Side-chain preferences of a nanobody against tropinone reductase I

The nanobody examined here covers a mixed surface of tropinone reductase I from Pentapetalae, formed by two helices, neighbouring strands and a connecting loop. Hydrophobic side chains lie there among polar and charged groups and accessible backbone.

Target sequence: MAEAKINLGDRWSLKGLTALVTGGSRGIGHAIVEELARSGAVVHTCSRSQRDLHERLLEWESKGLKVTGSVCDLISRDEREKLMETVSSAFDGKLNILVSLAPY

Starting nanobody: QVQLQESGGGLVQAGGSLRLSCAASGRTSIIKTVGWFRQAPGKEREFVATVLLSDGSTVYADFVKGRFTLSRDNAKNMVYLQMNSLKPEDTAVYYCGAMKPPIFSVYREHYDYWGQGTQVTVSS

Predicted structure:
């Protein structure tokens, strides 16, 4: 398989944009978080598992990918609403990209 | 405007314990997350631990390995870092920082308010 070129120089393509990826601690969500961060986006993600989120935040730090996180059970309407308030506060009301991966 | 003041540093022998305090004053209602960072001579300031003031949930750096416990007392506007089983490599100036949104971040540039630091020295 051809190796995808590391595109740290391509951070200009998403530089300055803000992103929320729901469910970014595992699977496809994890991969999307990394690709958005490598492309220069400011990324916030969430997981219902604090342990998984903790591990991912430290992993991303070691890779130089600046990602922040919240614990959120996406099945709960109240927790989803709180997440959106938190994201709005963190991004000064400017969310550019939303990747919603969890069914509800 | 928020002011942070660290206290509780000092000289301790390896294996000993210290409790650091971070006192917040001013417009403290605007901060929702407090973290501890440390800086050893000749090194960059590195993440130690962070806590969400709303529910007390925490994230710790890997090197902590259960030796430190971060807690908060919202009524007193205090955050505490209990440091046990101290090692000489824990020697550093410890800084508390605070940020407005209630999110986990391990990055010092996300913290807007900082104390002056407190020295922790661990002798062998």
């Amino acid at each position: 398989m051809a190796e995808a070129k590391i595109n740290l120089g391509d951070r200009w393509s998403l530089k300055g944009l803000t992103a929320l990826v729901t469910g970014g601690s595992r699977g496809i969500g994890h991969a999307i978080v990394e690709e958005l961060a490598r492309s220069g986006a400011v990324v916030h993600t969430c997981s219902r598992s604090q342990r998984d989120l903790h591990e991912r935040l430290l992993e991303w730090e070691s890779k130089g990918l600046k990602v922040t996180g919240s614990v959120c059970d996406l099945i709960s309407r109240d927790e989803r609403e709180k997440l959106m308030e938190t994201v709005s506060s963190a991004f000064d009301g400017k969310l550019n990209i939303l990747v919603s991966l969890a069914p509800y | 405007q928020v002011q942070l003041q660290e206290s509780g540093g000092g000289l301790v022998q390896a294996g000993g314990s210290l409790r650091l305090s971070c006192a917040a004053s001013g417009r403290t209602s605007i901060i929702k997350t407090v973290g501890w960072f440390r800086q050893a001579p000749g090194k960059e300031r590195e993440f130690v631990a962070t806590v969400l003031l709303s529910d007390g949930s925490t994230v710790y750096a890997d090197f902590v390995k259960g030796r430190f416990t971060l807690s908060r007392d919202n009524a007193k506007n205090m955050v505490y870092l209990q440091m046990n089983s101290l090692k000489p490599e824990d020697t550093a100036v410890y800084y508390c920082g605070a940020m407005k949104p209630p999110i986990f971040s391990v990055y010092r540039e996300h913290y807007d308010y900082w104390g002056q630091g407190t020295q922790v020295t661990v002798s062998s």

Residues are numbered sequentially along each chain, without an antibody numbering scheme. Every structure and outcome described here is computed, and none has been confirmed by experiment.

In the starting model, binder residues T58, V59 and Y60, in and just after CDR2, meet the target helix at Q50 and H54. The remaining contacts come from CDR3, between binder positions 101 and 109. Each candidate carries one replacement and is compared with the working design, meaning the best design up to that point.

(1) With P101→V in place, the binder is predicted to bind the target better. The original proline in CDR3 rests against A90 on a target helix, whereas valine reaches both S89 and A90. This broader contact appears to outweigh the loss of a hydrogen bond from binder Y107 to the backbone of target E61. V101 enters the working design.

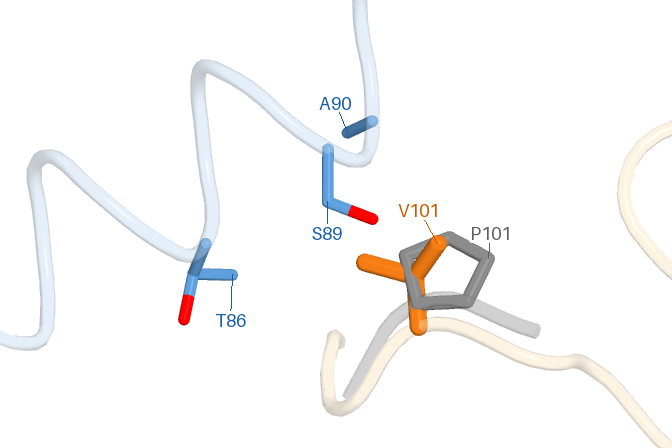
P101→V beside target T86, S89 and A90, with the old side chain in gray, the new one in orange and target residues in blue. The close-ups each come from a single predicted structure, whose polar contacts are dashed; the discussion ignores those that don't recur across predictions.

(2) P102→F is a large predicted regression from the working design. The proline sits against target T86, on the same helix as S89 and A90. With phenylalanine, the binder cannot be placed reliably on the target, so no new contacts can be described. The aromatic ring may simply be too bulky for the site, and proline is retained.

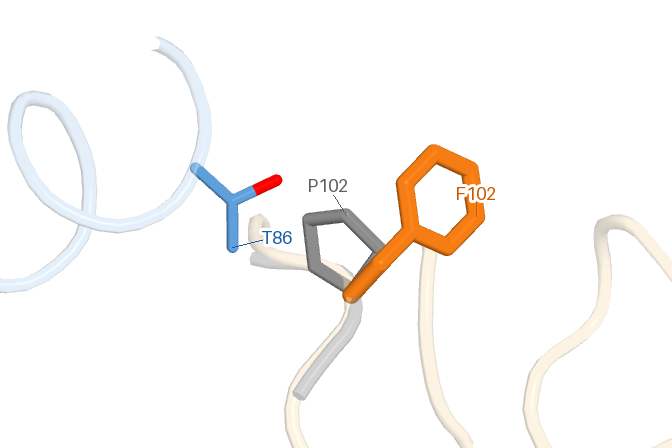
P102→F, laid onto the earlier design's pose, beside target T86.

(3) Once V101→L is introduced, the nanobody is expected to become a weaker binder. Leucine touches target S89 and A90 just as valine does, so the contacts alone do not explain the decline. One possibility is that the longer side chain fits less comfortably against the helix while reaching no new partner. Valine stays.

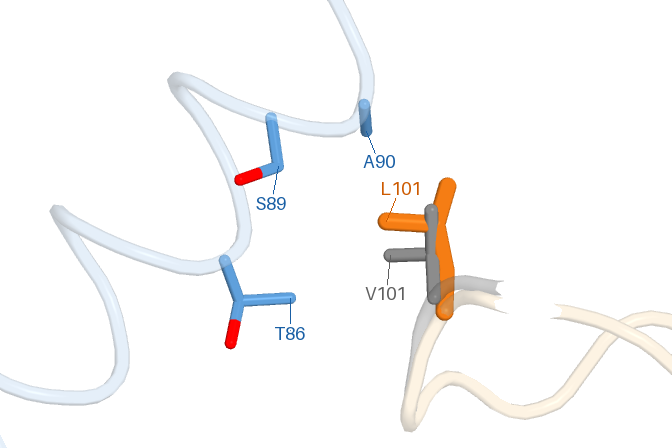
V101→L with target T86, S89 and A90.

(4) V101→F makes the nanobody bind much worse in the prediction. Phenylalanine keeps valine's partners, target S89 and A90. Elsewhere, binder Y107 regains a hydrogen bond to the backbone of target E61, and binder E109 settles against target K66. These gains do not account for the result, but the trend from valine through leucine to phenylalanine suggests a growing penalty for bulk at position 101. The candidate is set aside.

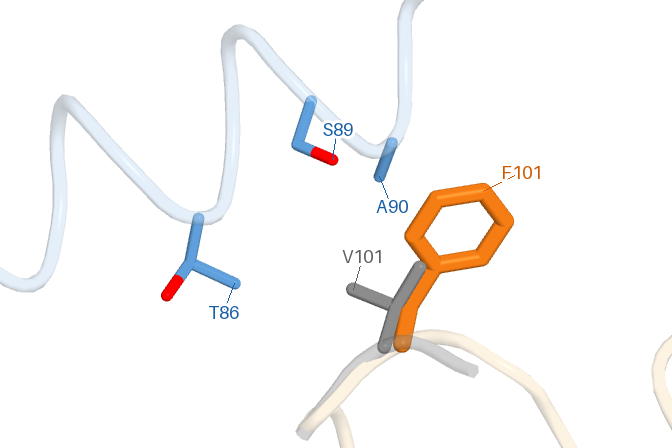
V101→F with target T86, S89 and A90.

(5) With P102→S in place, predicted binding is about the same. Serine only grazes target S70 and T86, where proline lies firmly against T86, and binder E109 gains close contact with target K66. The proline ring therefore seems dispensable when a small residue takes its place. The working design keeps P102.

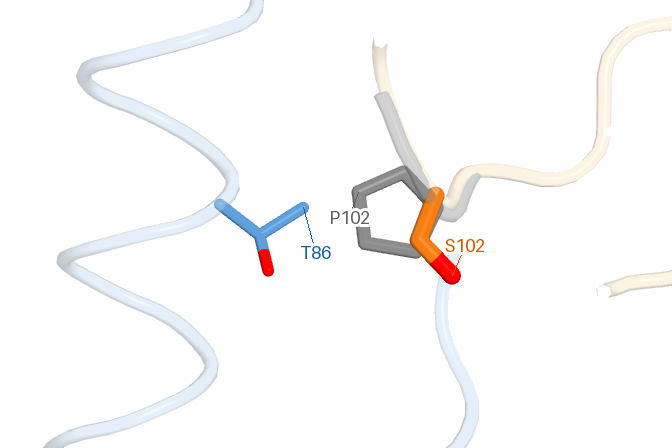
P102→S next to target T86.

(6) V106→L is a computed improvement on the working design. Valine at this CDR3 position contacts only target E61, while leucine extends to L57 and L58 on the same helix and still touches E61. Binder E109 also draws against target K66. The longer side chain probably helps by covering the two target leucines and shielding hydrophobic surface from water. L106 is carried forward alongside V101.

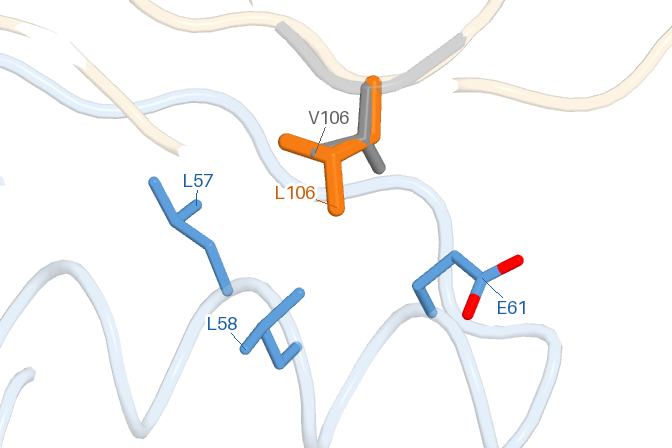
V106→L with target L57, L58 and E61.

(7) Once Y107→R is introduced, the nanobody is predicted to become a far weaker binder. In the model of the current working design, this CDR3 tyrosine forms hydrogen bonds to the backbone of target E61 and L65 and lies against E61 and K66. Arginine forms a salt bridge with E61 and still touches K66, but it gives up the backbone bonds and brings a positive charge close to that lysine. Binder E109 also loses both its salt bridge and its packing with K66. The new ion pair seems poor compensation for this disruption, and tyrosine is kept.

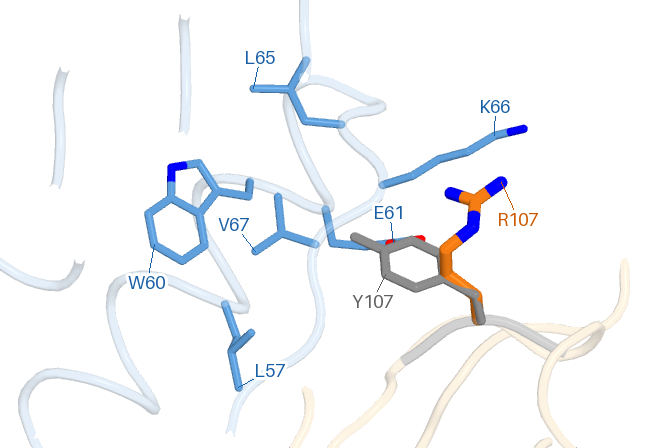
Y107→R among target L57, W60, E61, L65, K66 and V67.

(8) L106→I is expected to make the nanobody bind worse. Isoleucine loses target L57 and L58 and touches only E61, as valine does. Binder Y60 gains contact with target H54, but binder Y107 and E109 no longer press against target E61 and K66, respectively. Since leucine and isoleucine are isomers, shape is the likely cause: isoleucine, like valine, branches next to the backbone, whereas leucine carries its branch farther out. Leucine remains.

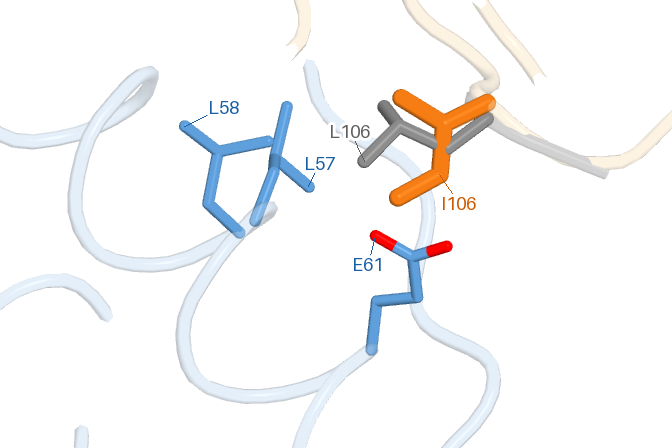
L106→I with target L57, L58 and E61.

(9) With P102→V in place, the modelled binder holds the target much less well. Proline's contact with target T86 gives way to marginal contact with S70 and T86. Serine shows the same pattern without a penalty, so the contacts leave this result unexplained. Valine's branching may crowd the site or alter the conformation of CDR3. The replacement is not adopted.

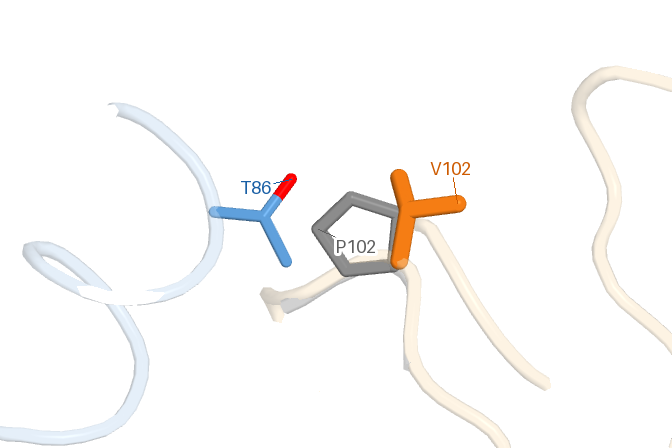
P102→V next to target T86.

(10) F104→N marks a steep computed decline from the working design. The phenylalanine, in the middle of CDR3, lies against target L53 and L57 on the helix and G69 on the strand, and its backbone forms a hydrogen bond with that of G69. Asparagine preserves this bond but none of the packing, and binder E109 loses its packing against target K66. Backbone pairing is apparently insufficient without a large nonpolar group between helix and strand. F104 is retained.

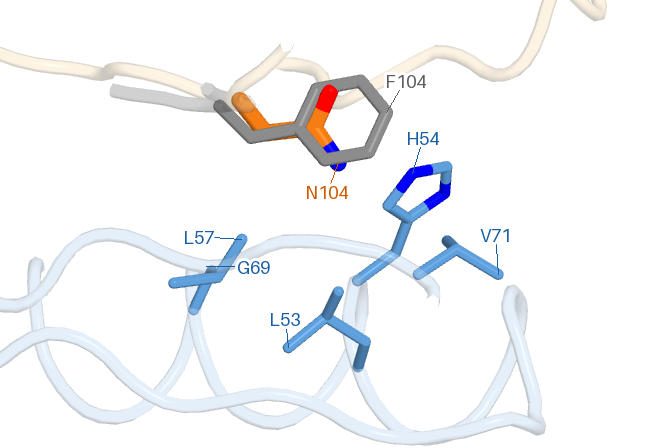
F104→N among target L53, H54, L57, G69 and V71.

(11) Once Y107→G is introduced, the nanobody becomes a weaker binder in the model. Glycine scarcely reaches target E61, and the tyrosine's hydrogen bonds and packing disappear. Binder F104 also loses target L53, and binder E109 parts from target K66, although binder H110 gains contact with target T68. The tyrosine thus appears to support its neighbours as well as making its own contacts. The penalty is smaller than with arginine, perhaps because glycine places no positive charge near K66. The working design is unchanged.

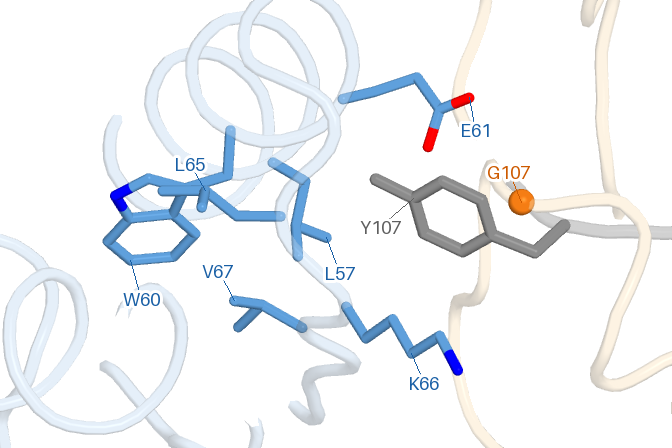
Y107→G among target L57, W60, E61, L65, K66 and V67.

(12) E109→K is predicted to make the nanobody bind worse. The CDR3 glutamate lies against K66 in the target loop and forms a salt bridge with it. Lysine loses both interactions and sets two positive charges close together. Exchanging attraction for repulsion is the simplest reading of the result, and glutamate stays.

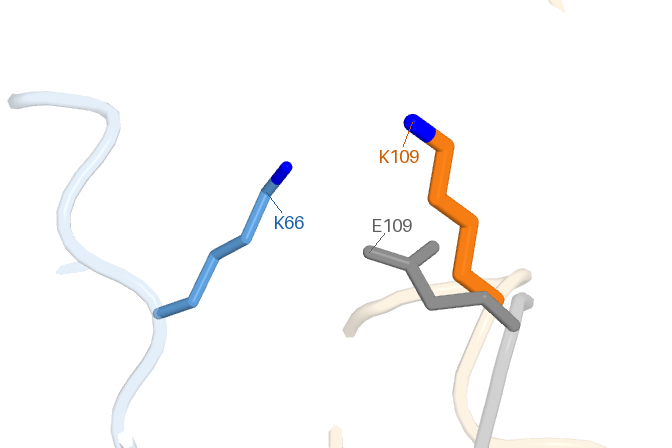
E109→K next to target K66.

(13) With P102→S in place, now in a design carrying L106, the binder is expected to bind about as well as before. Serine again trades proline's contact with target T86 for a light touch on S70 and T86. The agreement with candidate 5 suggests that this tolerance holds with either valine or leucine at binder position 106. Proline remains in the working design.

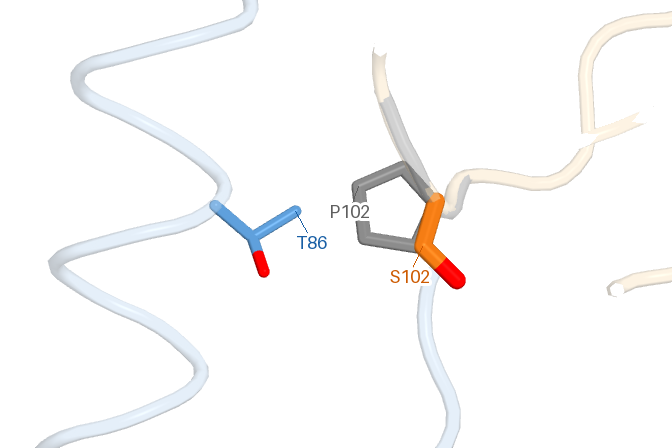
P102→S beside target T86.

(14) L106→W is a severe predicted regression from the working design. Leucine fits against target L57, L58 and E61, but the tryptophan candidate yields no trustworthy arrangement of the complex from which to read contacts. Taken with valine and isoleucine, the result suggests a site that rewards leucine's reach yet cannot accommodate a broad, rigid indole. Leucine is kept.

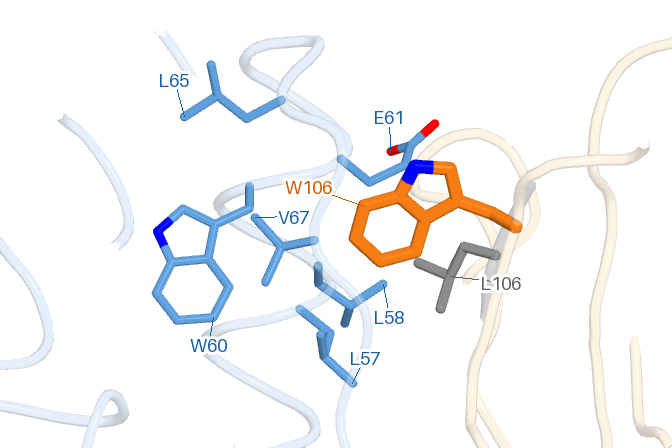
L106→W, laid onto the earlier design's pose, with target L57, L58, W60, E61, L65 and V67.

(15) Once I103→N is introduced, the nanobody is computed to become a weaker binder. The CDR3 isoleucine rests on target strand residues H44 and T68. Asparagine keeps the H44 contact and exchanges packing against T68 for a hydrogen bond to it. That bond probably fails to repay the lost nonpolar contact and the cost of removing water from an amide. Isoleucine is retained.

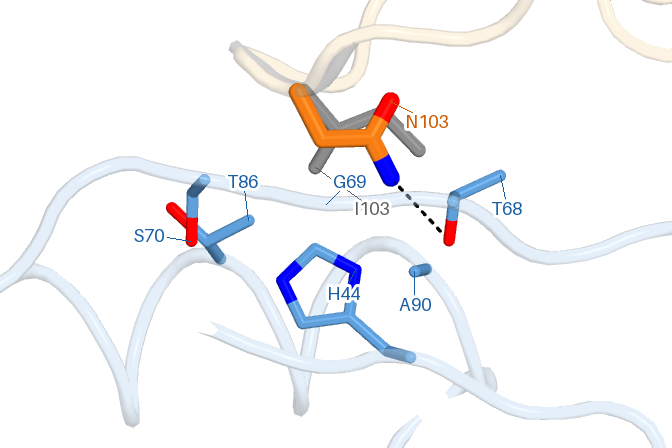
I103→N among target H44, T68, G69, S70, T86 and A90.

(16) P102→G makes little difference to predicted binding. Glycine only brushes target T86, so most of proline's contact is lost at no evident cost. Together with serine, phenylalanine and valine, this suggests that avoiding bulk or branching matters more at position 102 than touching T86. The candidate offers no clear advantage and is not carried forward.

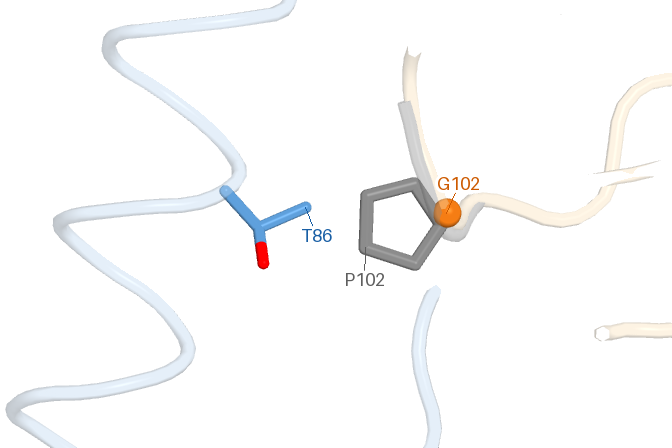
P102→G next to target T86.

The best design overall is candidate 6, which carries P101→V + V106→L. It is predicted to bind far better than the starting nanobody, and its interface is modelled with confidence.

Final nanobody: QVQLQESGGGLVQAGGSLRLSCAASGRTSIIKTVGWFRQAPGKEREFVATVLLSDGSTVYADFVKGRFTLSRDNAKNMVYLQMNSLKPEDTAVYYCGAMKVPIFSLYREHYDYWGQGTQVTVSS

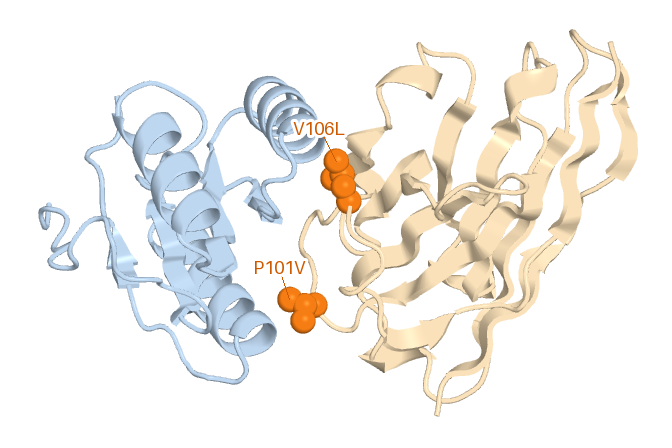
The whole final complex, with the target in pale blue, the binder in pale orange and the side chains from P101→V + V106→L as orange spheres.

Against this surface, the predictions favor a CDR3 whose hydrophobic side chains are closely matched in shape to their sites. Binder position 104 is best served by phenylalanine, which spans target L53, L57 and G69, and position 103 by isoleucine against target H44 and T68. Polar asparagine is disfavored at both, even where it forms a hydrogen bond. Position 106 prefers leucine, which reaches target L57 and L58 as valine and isoleucine do not, while position 101 prefers a compact valine against target S89 and A90. Position 102 accepts proline, serine or glycine.

At the polar edge of the site, the predictions favor tyrosine at binder position 107, bonded to the backbone of target E61 and L65, and a negative charge at position 109 opposite target K66. Binder residues 58 to 60 maintain their contacts with target Q50 and H54, although their preferences remain untested. The features to avoid are positive charge near target K66, removal of the side chain at binder position 107, side chains larger than valine at 101, valine at 102, and bulky aromatic rings at 101, 102 or 106.